A binder at this site on bacterial adenylyl-sulfate kinase had to cover a largely helical surface where nonpolar side chains lie among histidines and charged groups. The chemical problem was to bury the greasy parts without stranding polar groups that would otherwise have water for company. All structures and effects on binding here came from structure prediction, so they are informed guesses rather than measurements.

Target sequence: MTDRLGTVIYLAGPIGAGKTTVAQELVKQLAGPLTHIEGDKFWRFIATPAGKDRREHFTLLMRSMTAAALPFAKSGYTVLIDFSIPPHFLPTARKILKDIPLDYVVLKPDLDVCEARAANRAEGKIENYAPYHDFYALFDAHPRHVLSSDNVDARSMATRIKEELDMGAFRVPSDGLPSQE

Starting binder, a 74-residue minibinder: MLSREEFEELKKELLKMFSEFVGKVARESGDGSDEVEELINMLADKYMEFVSAVRNGDYERAMEIAEFLQRKMQ

Here is the predicted structure of the unmutated complex.
Amino acid sequence: MTDRLGTVIYLAGPIGAGKTTVAQELVKQLAGPLTHIEGDKFWRFIATPAGKDRREHFTLLMRSMTAAALPFAKSGYTVLIDFSIPPHFLPTARKILKDIPLDYVVLKPDLDVCEARAANRAEGKIENYAPYHDFYALFDAHPRHVLSSDNVDARSMATRIKEELDMGAFRVPSDGLPSQE
Amino acid sequence: MLSREEFEELKKELLKMFSEFVGKVARESGDGSDEVEELINMLADKYMEFVSAVRNGDYERAMEIAEFLQRKMQ
């Protein structure tokens, strides 16, 4: 096992972006050692919520899954996390990860594709996407990290992500947020 | 009163301002703090509230929120 630090990869995007399906294909293509943290499974850890403030719980879960990556990344693993992580969380992620490199990839299909996928989920089905339209807008902040997945199957998207990761295209700067250009 | 098209342009401008503000406060705080994270989260909620107000045609509320965001992030 190498003594080099591993890397954390955020595979992010709005609700209904197809993140888990693309993540599963990416796991098949990335070299090991590799851990895949399915972020939505972290909701199961909340047995009795502190209240109805979903924003506070959402932030807590993003911190928790990022912290869970630490022992693996310190052991040289690539850690793939698929969750709807908005760009403004990235400063908190860098604080938690310190010197561990972070890649941030946003899958952003058109809104109607996200609506259709969310309505057809086997788990966590969302019949009315209107409340999530506002959240979708947050993912426009850093276009260089955004991939449109319209008309691209999950395997082909994973291949493109792997190629661009290898080129460093999604690296989050250690001292700041990505450029908006 | 702004048109719907003008509100869509304002939405883009506010998101750009928000992203630049997040970068600024993250660099200024060094290690970051819970107070900085709370500020960023509150502004994100306000931005989403702005987007919702525009979508619902609540343009008075949308302008109120936009002015708050512009003032807070300058």
């Amino acid at each position: 096992m190498t003594d080099r630090l591993g890397t954390v990869i955020y595979l992010a995007g709005p609700i209904g972006a197809g993140k888990t399906t693309v993540a599963q294909e990416l796991v098949k293509q990335l070299a090991g050692p590799l851990t895949h943290i399915e972020g939505d499974k972290f909701w199961r850890f909340i047995a009795t919520p502190a209240g109805k403030d979903r924003r506070e719980h959402f932030t807590l879960l993003m911190r928790s899954m990022t912290a869970a990556a630490l022992p693996f990344a310190k052991s040289g693993y690539t850690v793939l996390i698929d969750f709807s992580i908005p760009p403004h969380f990235l400063p908190t992620a860098r604080k938690i990860l310190k010197d561990i490199p972070l890649d941030y990839v946003v899958l952003k299909p058109d809104l109607d594709v996200c609506e259709a996928r969310a309505a057809n989920r086997a788990e966590g089905k969302i019949e009315n996407y209107a409340p999530y339209h506002d959240f979708y807008a947050l993912f426009d902040a850093h276009p260089r990290h955004v991939l449109s997945s319209d008309n691209v199957d999950a395997r082909s998207m994973a291949t493109r992500i792997k190629e661009e990761l290898d080129m460093g295209a999604f690296r989050v700067p250690s001292d700041g947020l990505p450029s908006q250009e | 009163m702004l048109s719907r098209e003008e509100f869509e342009e304002l939405k883009k401008e506010l998101l750009k301002m928000f992203s630049e503000f997040v970068g600024k406060v993250a660099r200024e705080s060094g290690d970051g703090s819970d107070e900085v994270e709370e500020l960023i989260n509150m502004l994100a909620d306000k931005y989403m509230e702005f987007v919702s107000a525009v979508r619902n045609g609540d343009y008075e509320r949308a302008m109120e929120i936009a002015e708050f965001l512009q003032r807070k992030m300058q």

The binder presented two helices and their connecting loop. Each design was built on, and compared with, the best one so far, called the template.

The F18Y, S33A, N41I variant was predicted to have reduced affinity. In the first helix, Y18 lay against the target's H88 just as F18 had, while the binder's V22 lost that histidine. Loop residue A33 gave up a faint touch on target K95, and I41, in the second helix, only grazed target T59. The extra hydrophobicity apparently found little to cover.

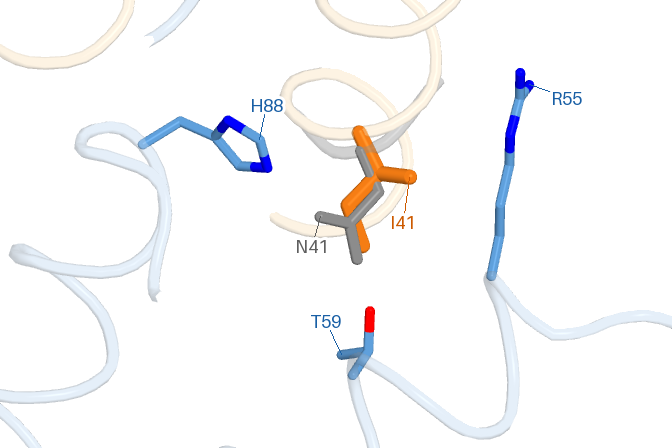
N41I near target R55, T59 and H88, with the old side chain gray, the new one orange and target residues blue. Dashes in these pictures mark polar contacts in a single prediction; the text follows the consensus of the predictions, so the two can differ.

The next design combined L15I, F18L and G32Y, and the predicted outcome was an improvement. In the first helix, I15 added target L138 to the contacts with D140 and A141, although L18 left H88. In the loop, Y32 packed against target P91 and T92, and its backbone hydrogen-bonded to K95, which glycine had only brushed. An aromatic ring suits proline's nonpolar face, but no substitution could be credited alone. This design became the template.

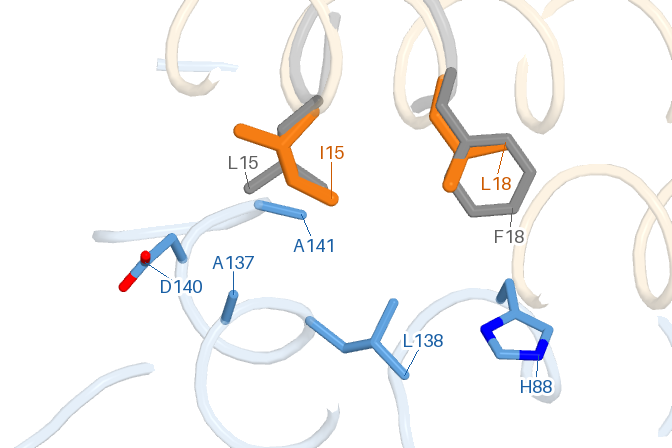
L15I and F18L near target H88, L138, D140 and A141.

Introducing I15F, K16E and D31E was predicted to lower binding sharply. F15 lost target A141, perhaps because a rigid ring fitted less closely than isoleucine. E16 drifted from target Q180 and E181, possibly through charge repulsion, and loop residue E31 lacked its predecessor's backbone hydrogen bond to target K95.

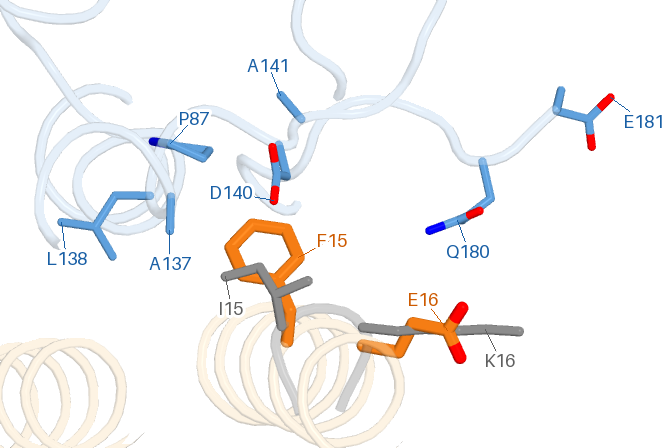
I15F and K16E near target L138, A141, Q180 and E181.

For I40S, Y47N and S52T, all in the second helix, modelled affinity fell steeply. S40 hydrogen-bonded to the backbone of target H88, and T52 to target D134. However, N47 lost tyrosine's packing on target A137 and L138, and the binder's A26 and Y32 left P91. New hydrogen bonds seemed poor compensation for lost nonpolar contact.

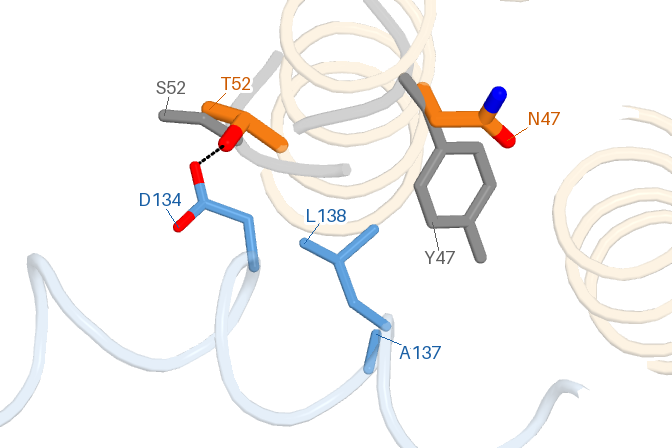
Y47N and S52T near target D134, A137 and L138.

With V22H, A26N and Y32R, the predicted outcome was a large decline. All three positions had rested on target P91, and only H22 still did, while losing L177. R32 made no stable contact. Proline's ring offers polar side chains no hydrogen-bonding partner, which may explain the cost.

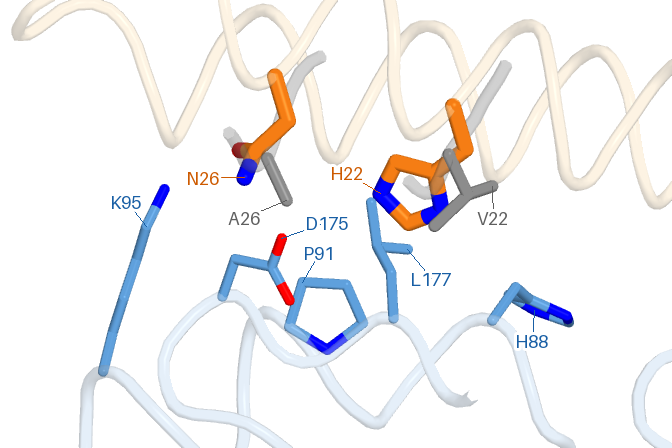
V22H and A26N near target P91, K95, D175 and L177.

Introducing K16L alone was expected to leave binding about the same. Lysine had skimmed target Q180 and E181, whereas leucine packed against A141 and made a backbone hydrogen bond to Q180. The binder's I15 lost A141, however, so the gain may have been merely an exchange. The template was unchanged.

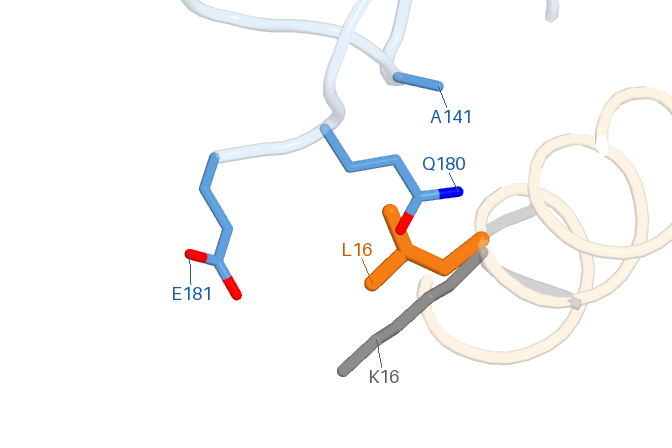
K16L near target A141, Q180 and E181.

The S19G, E20D, N41F variant was predicted to be affinity-neutral. G19 gave up serine's hydrogen bonds to target H142 and Q180, while D20 settled against Q180. F41 packed on target T59 and H88, which asparagine had scarcely reached. Gains and losses may have cancelled, and none of the substitutions was kept.

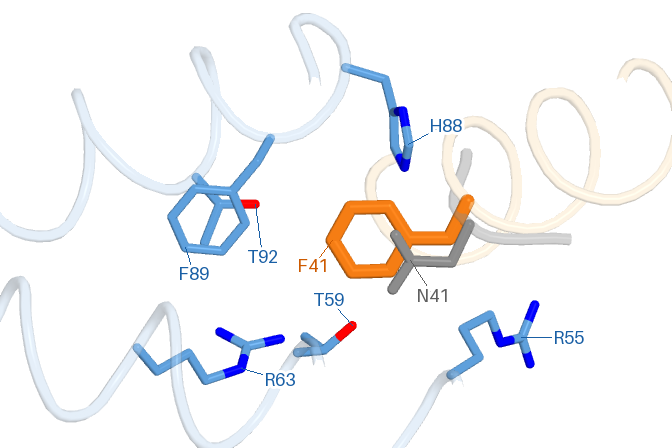
N41F near target T59, H88 and F89.

When Y32F, N41D and M48L were combined, computed binding declined greatly. F32 preserved tyrosine's contacts, and D41 remained peripheral. In the second helix, L48 held target L138 but lost D134 and F135. Methionine's longer, flexible chain plausibly reached farther across this patch, although M48L was not isolated.

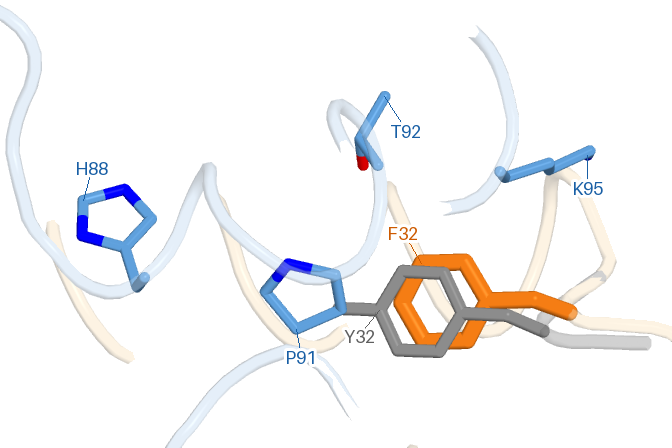
Y32F near target P91, T92 and K95.

Introducing R27S, Y32F and R55E was predicted to lower binding. S27 lost arginine's packing against target D175, while F32 again held the loop's contacts. The binder's E55 hydrogen-bonded to target H133 but lost the bond to A130's backbone. Arginine can donate a hydrogen bond to a backbone carbonyl and glutamate cannot, which may have contributed.

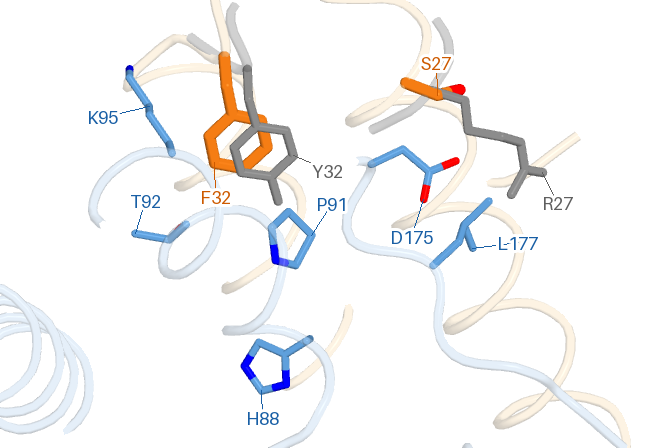
Y32F and R27S near target P91, T92, D175 and L177.

The E20L, E37P, Y47H variant was predicted to bind far more weakly. It could not be placed reliably on the target, so its contacts were unknown. In the template, E37 formed a salt bridge with target R63 and a hydrogen bond with T92. Proline could supply neither and might have distorted the second helix, while H47 put a more polar ring where tyrosine had covered target A137 and L138.

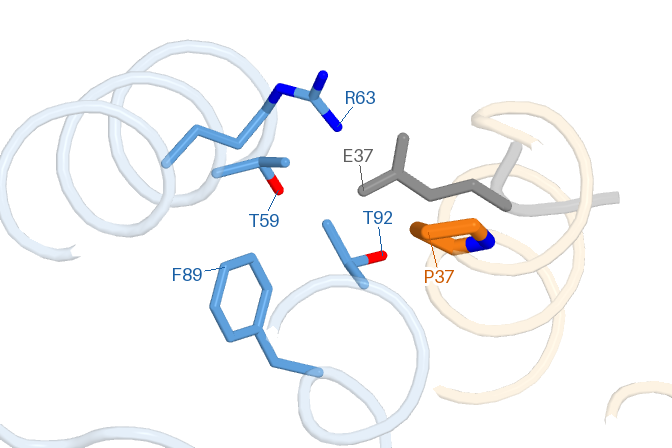
E37P, with the variant overlaid on the template's pose, near target R63 and T92.

With S19G, I40V and N41F, the predicted outcome was an improvement. G19 again shed its hydrogen bonds, V40 stayed on target H88, and F41 packed against T59, H88 and now F89. The binder's D34 also paired with target K95, and its S52 with D134. The earlier neutral design had E20D instead of I40V, so perhaps the smaller valine helped the neighboring ring settle. This became the template.

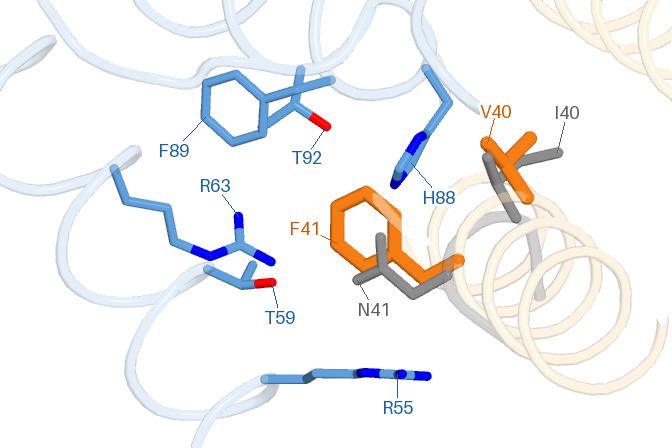
N41F and I40V near target T59, H88 and F89.

Introducing V22E alone was expected to lower binding. Glutamate kept target H88 and hydrogen-bonded to H142, but lost valine's packing on P91 and L177. This position appeared to need a nonpolar side chain more than a hydrogen bond.

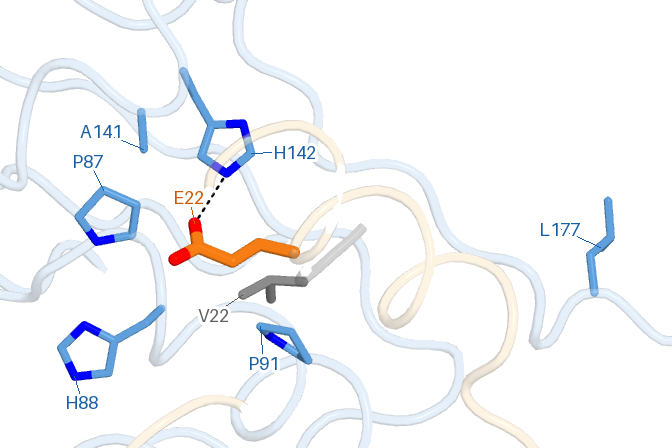
V22E near target H88, P91, H142 and L177.

On the current template, K16L was predicted to enhance affinity. Leucine traded a backbone hydrogen bond to target Q180 for packing against P143, a natural partner for an aliphatic side chain, although the binder's D34 lost its salt bridge. The same substitution had been neutral before, when it met A141 instead, so its value apparently depended on context. It was carried into the template.

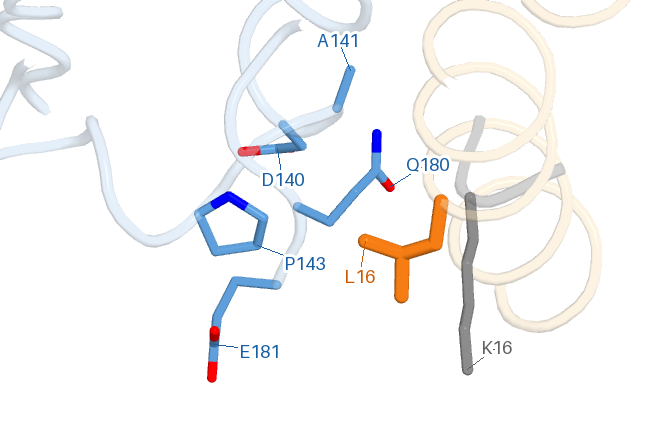
K16L near target A141, P143 and Q180.

For I15Q, S52Y and R55H, the modelled outcome was a large decline. Q15 hydrogen-bonded to target A137's backbone but left L138, and the binder's L16 slipped off P143. Y52 lost serine's hydrogen bond to target D134, and H55 bonded to H133 in place of A130. Any of these losses could have mattered.

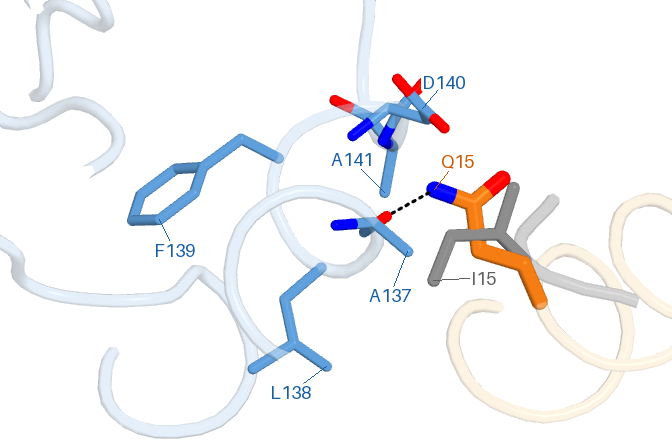
I15Q near target A137, L138, D140 and A141.

Introducing I15L, L16R and G23S was predicted to lower binding. L15 lost target L138, and R16 moved from P143 to Q180, while S23, farther along the first helix, made only glancing contacts. Less nonpolar packing was a likely cause.

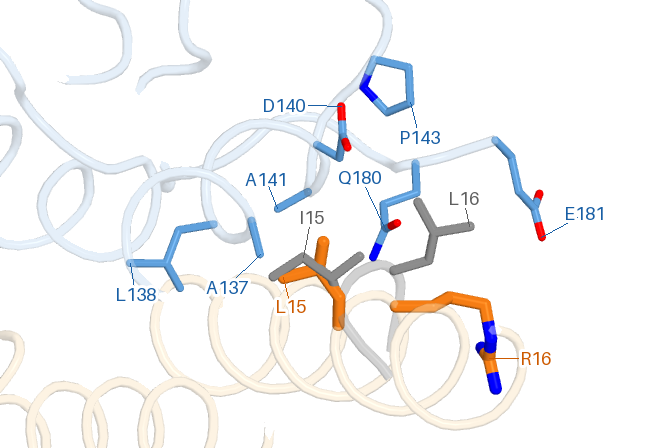
I15L and L16R near target L138, P143 and Q180.

The L16I variant was predicted to be affinity-neutral. Isoleucine packed against target P143 as leucine had, suggesting that hydrophobicity mattered more here than branching. The template kept leucine.

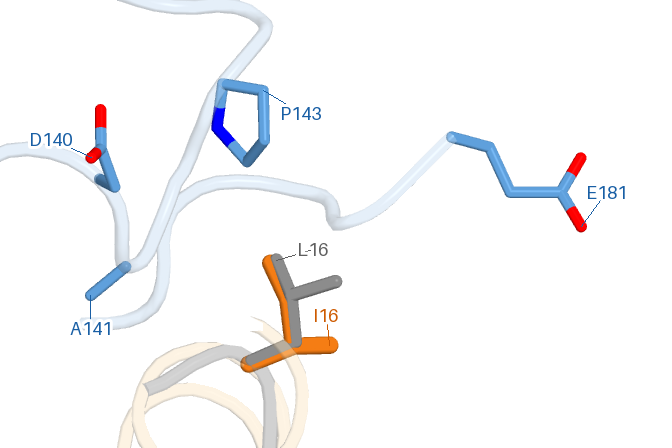
L16I near target A141 and P143.

With I15L, R27S and Y47F, the predicted outcome was a decline. F47 kept target A137 and added L138, and position 27 stayed marginal. L15 again missed target L138, and the binder's L16 lost P143. The recurrence hinted that branching did matter at position 15, though I15L was never tested alone.

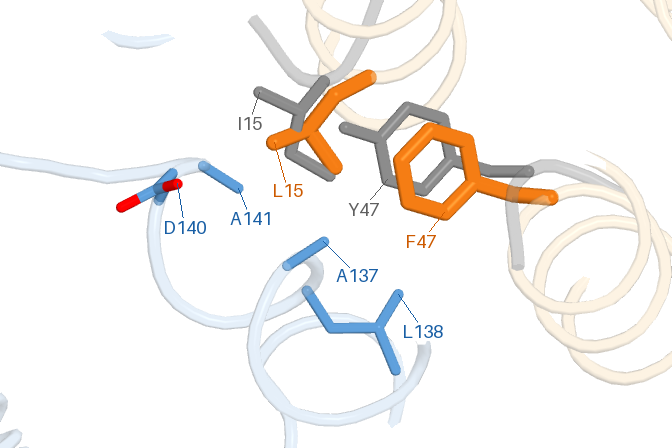
I15L and Y47F near target A137, L138 and A141.

Introducing A26P, D31Y and E37A was expected to weaken binding severely. No trustworthy arrangement of the complex emerged, so contacts could not explain the result. Alanine could not replace E37's bonds to target R63 and T92, and P26 might have bent the first helix beside target P91. Position 31 had only brushed target K95.

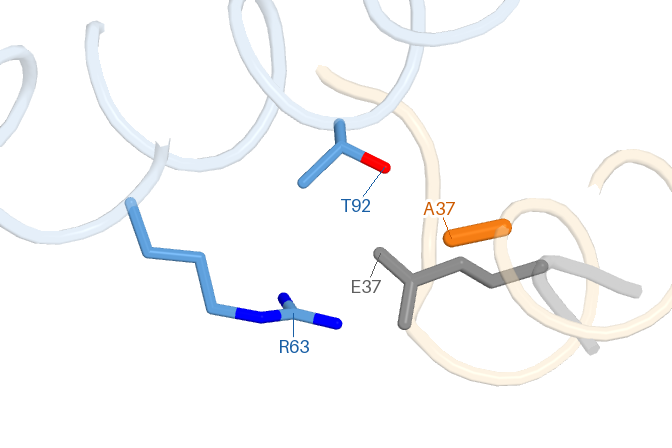
E37A, with the variant overlaid on the template's pose, near target R63 and T92.

The best design overall carried L15I, K16L, F18L, S19G, G32Y, I40V and N41F. It was predicted to bind far better than the starting binder, with a confidently modelled interface.

Final sequence: MLSREEFEELKKELILMLGEFVGKVARESGDYSDEVEELVFMLADKYMEFVSAVRNGDYERAMEIAEFLQRKMQ

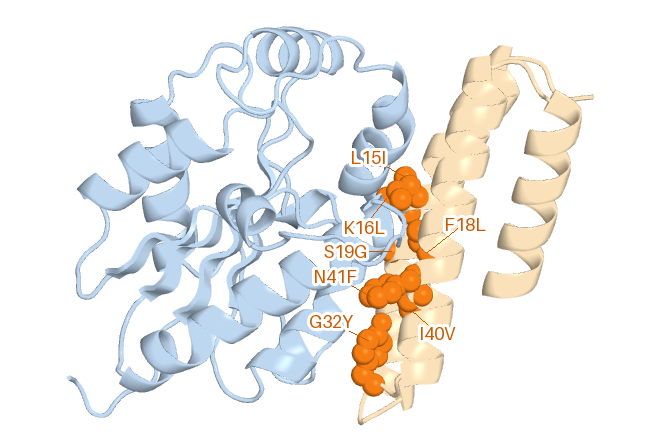
The final complex, with the target pale blue, the binder pale orange and side chains that differ from the start as orange spheres.

The predictions favored broad nonpolar contact held by a few polar anchors. In the binder's first helix, that meant isoleucine at 15 against target L138, D140 and A141, and leucine or isoleucine at 16 against P143. Small nonpolar residues at 22 and 26, with tyrosine at 32, covered target P91. In the second helix, V40, F41 and A44 surrounded target H88, while Y47, M48 and V51 covered the stretch from target D134 to L138.

The favored anchors were the binder's E37 with target R63 and T92, D45 with target R55, S52 with target D134, and the binder's own R55 with target A130's backbone. Much of this evidence came from combined substitutions, and some positions were never varied. Within those limits, the predictions argued against polar residues at 15, 22 or 47, prolines within the helices, removing E37, and giving up nonpolar packing to gain a hydrogen bond.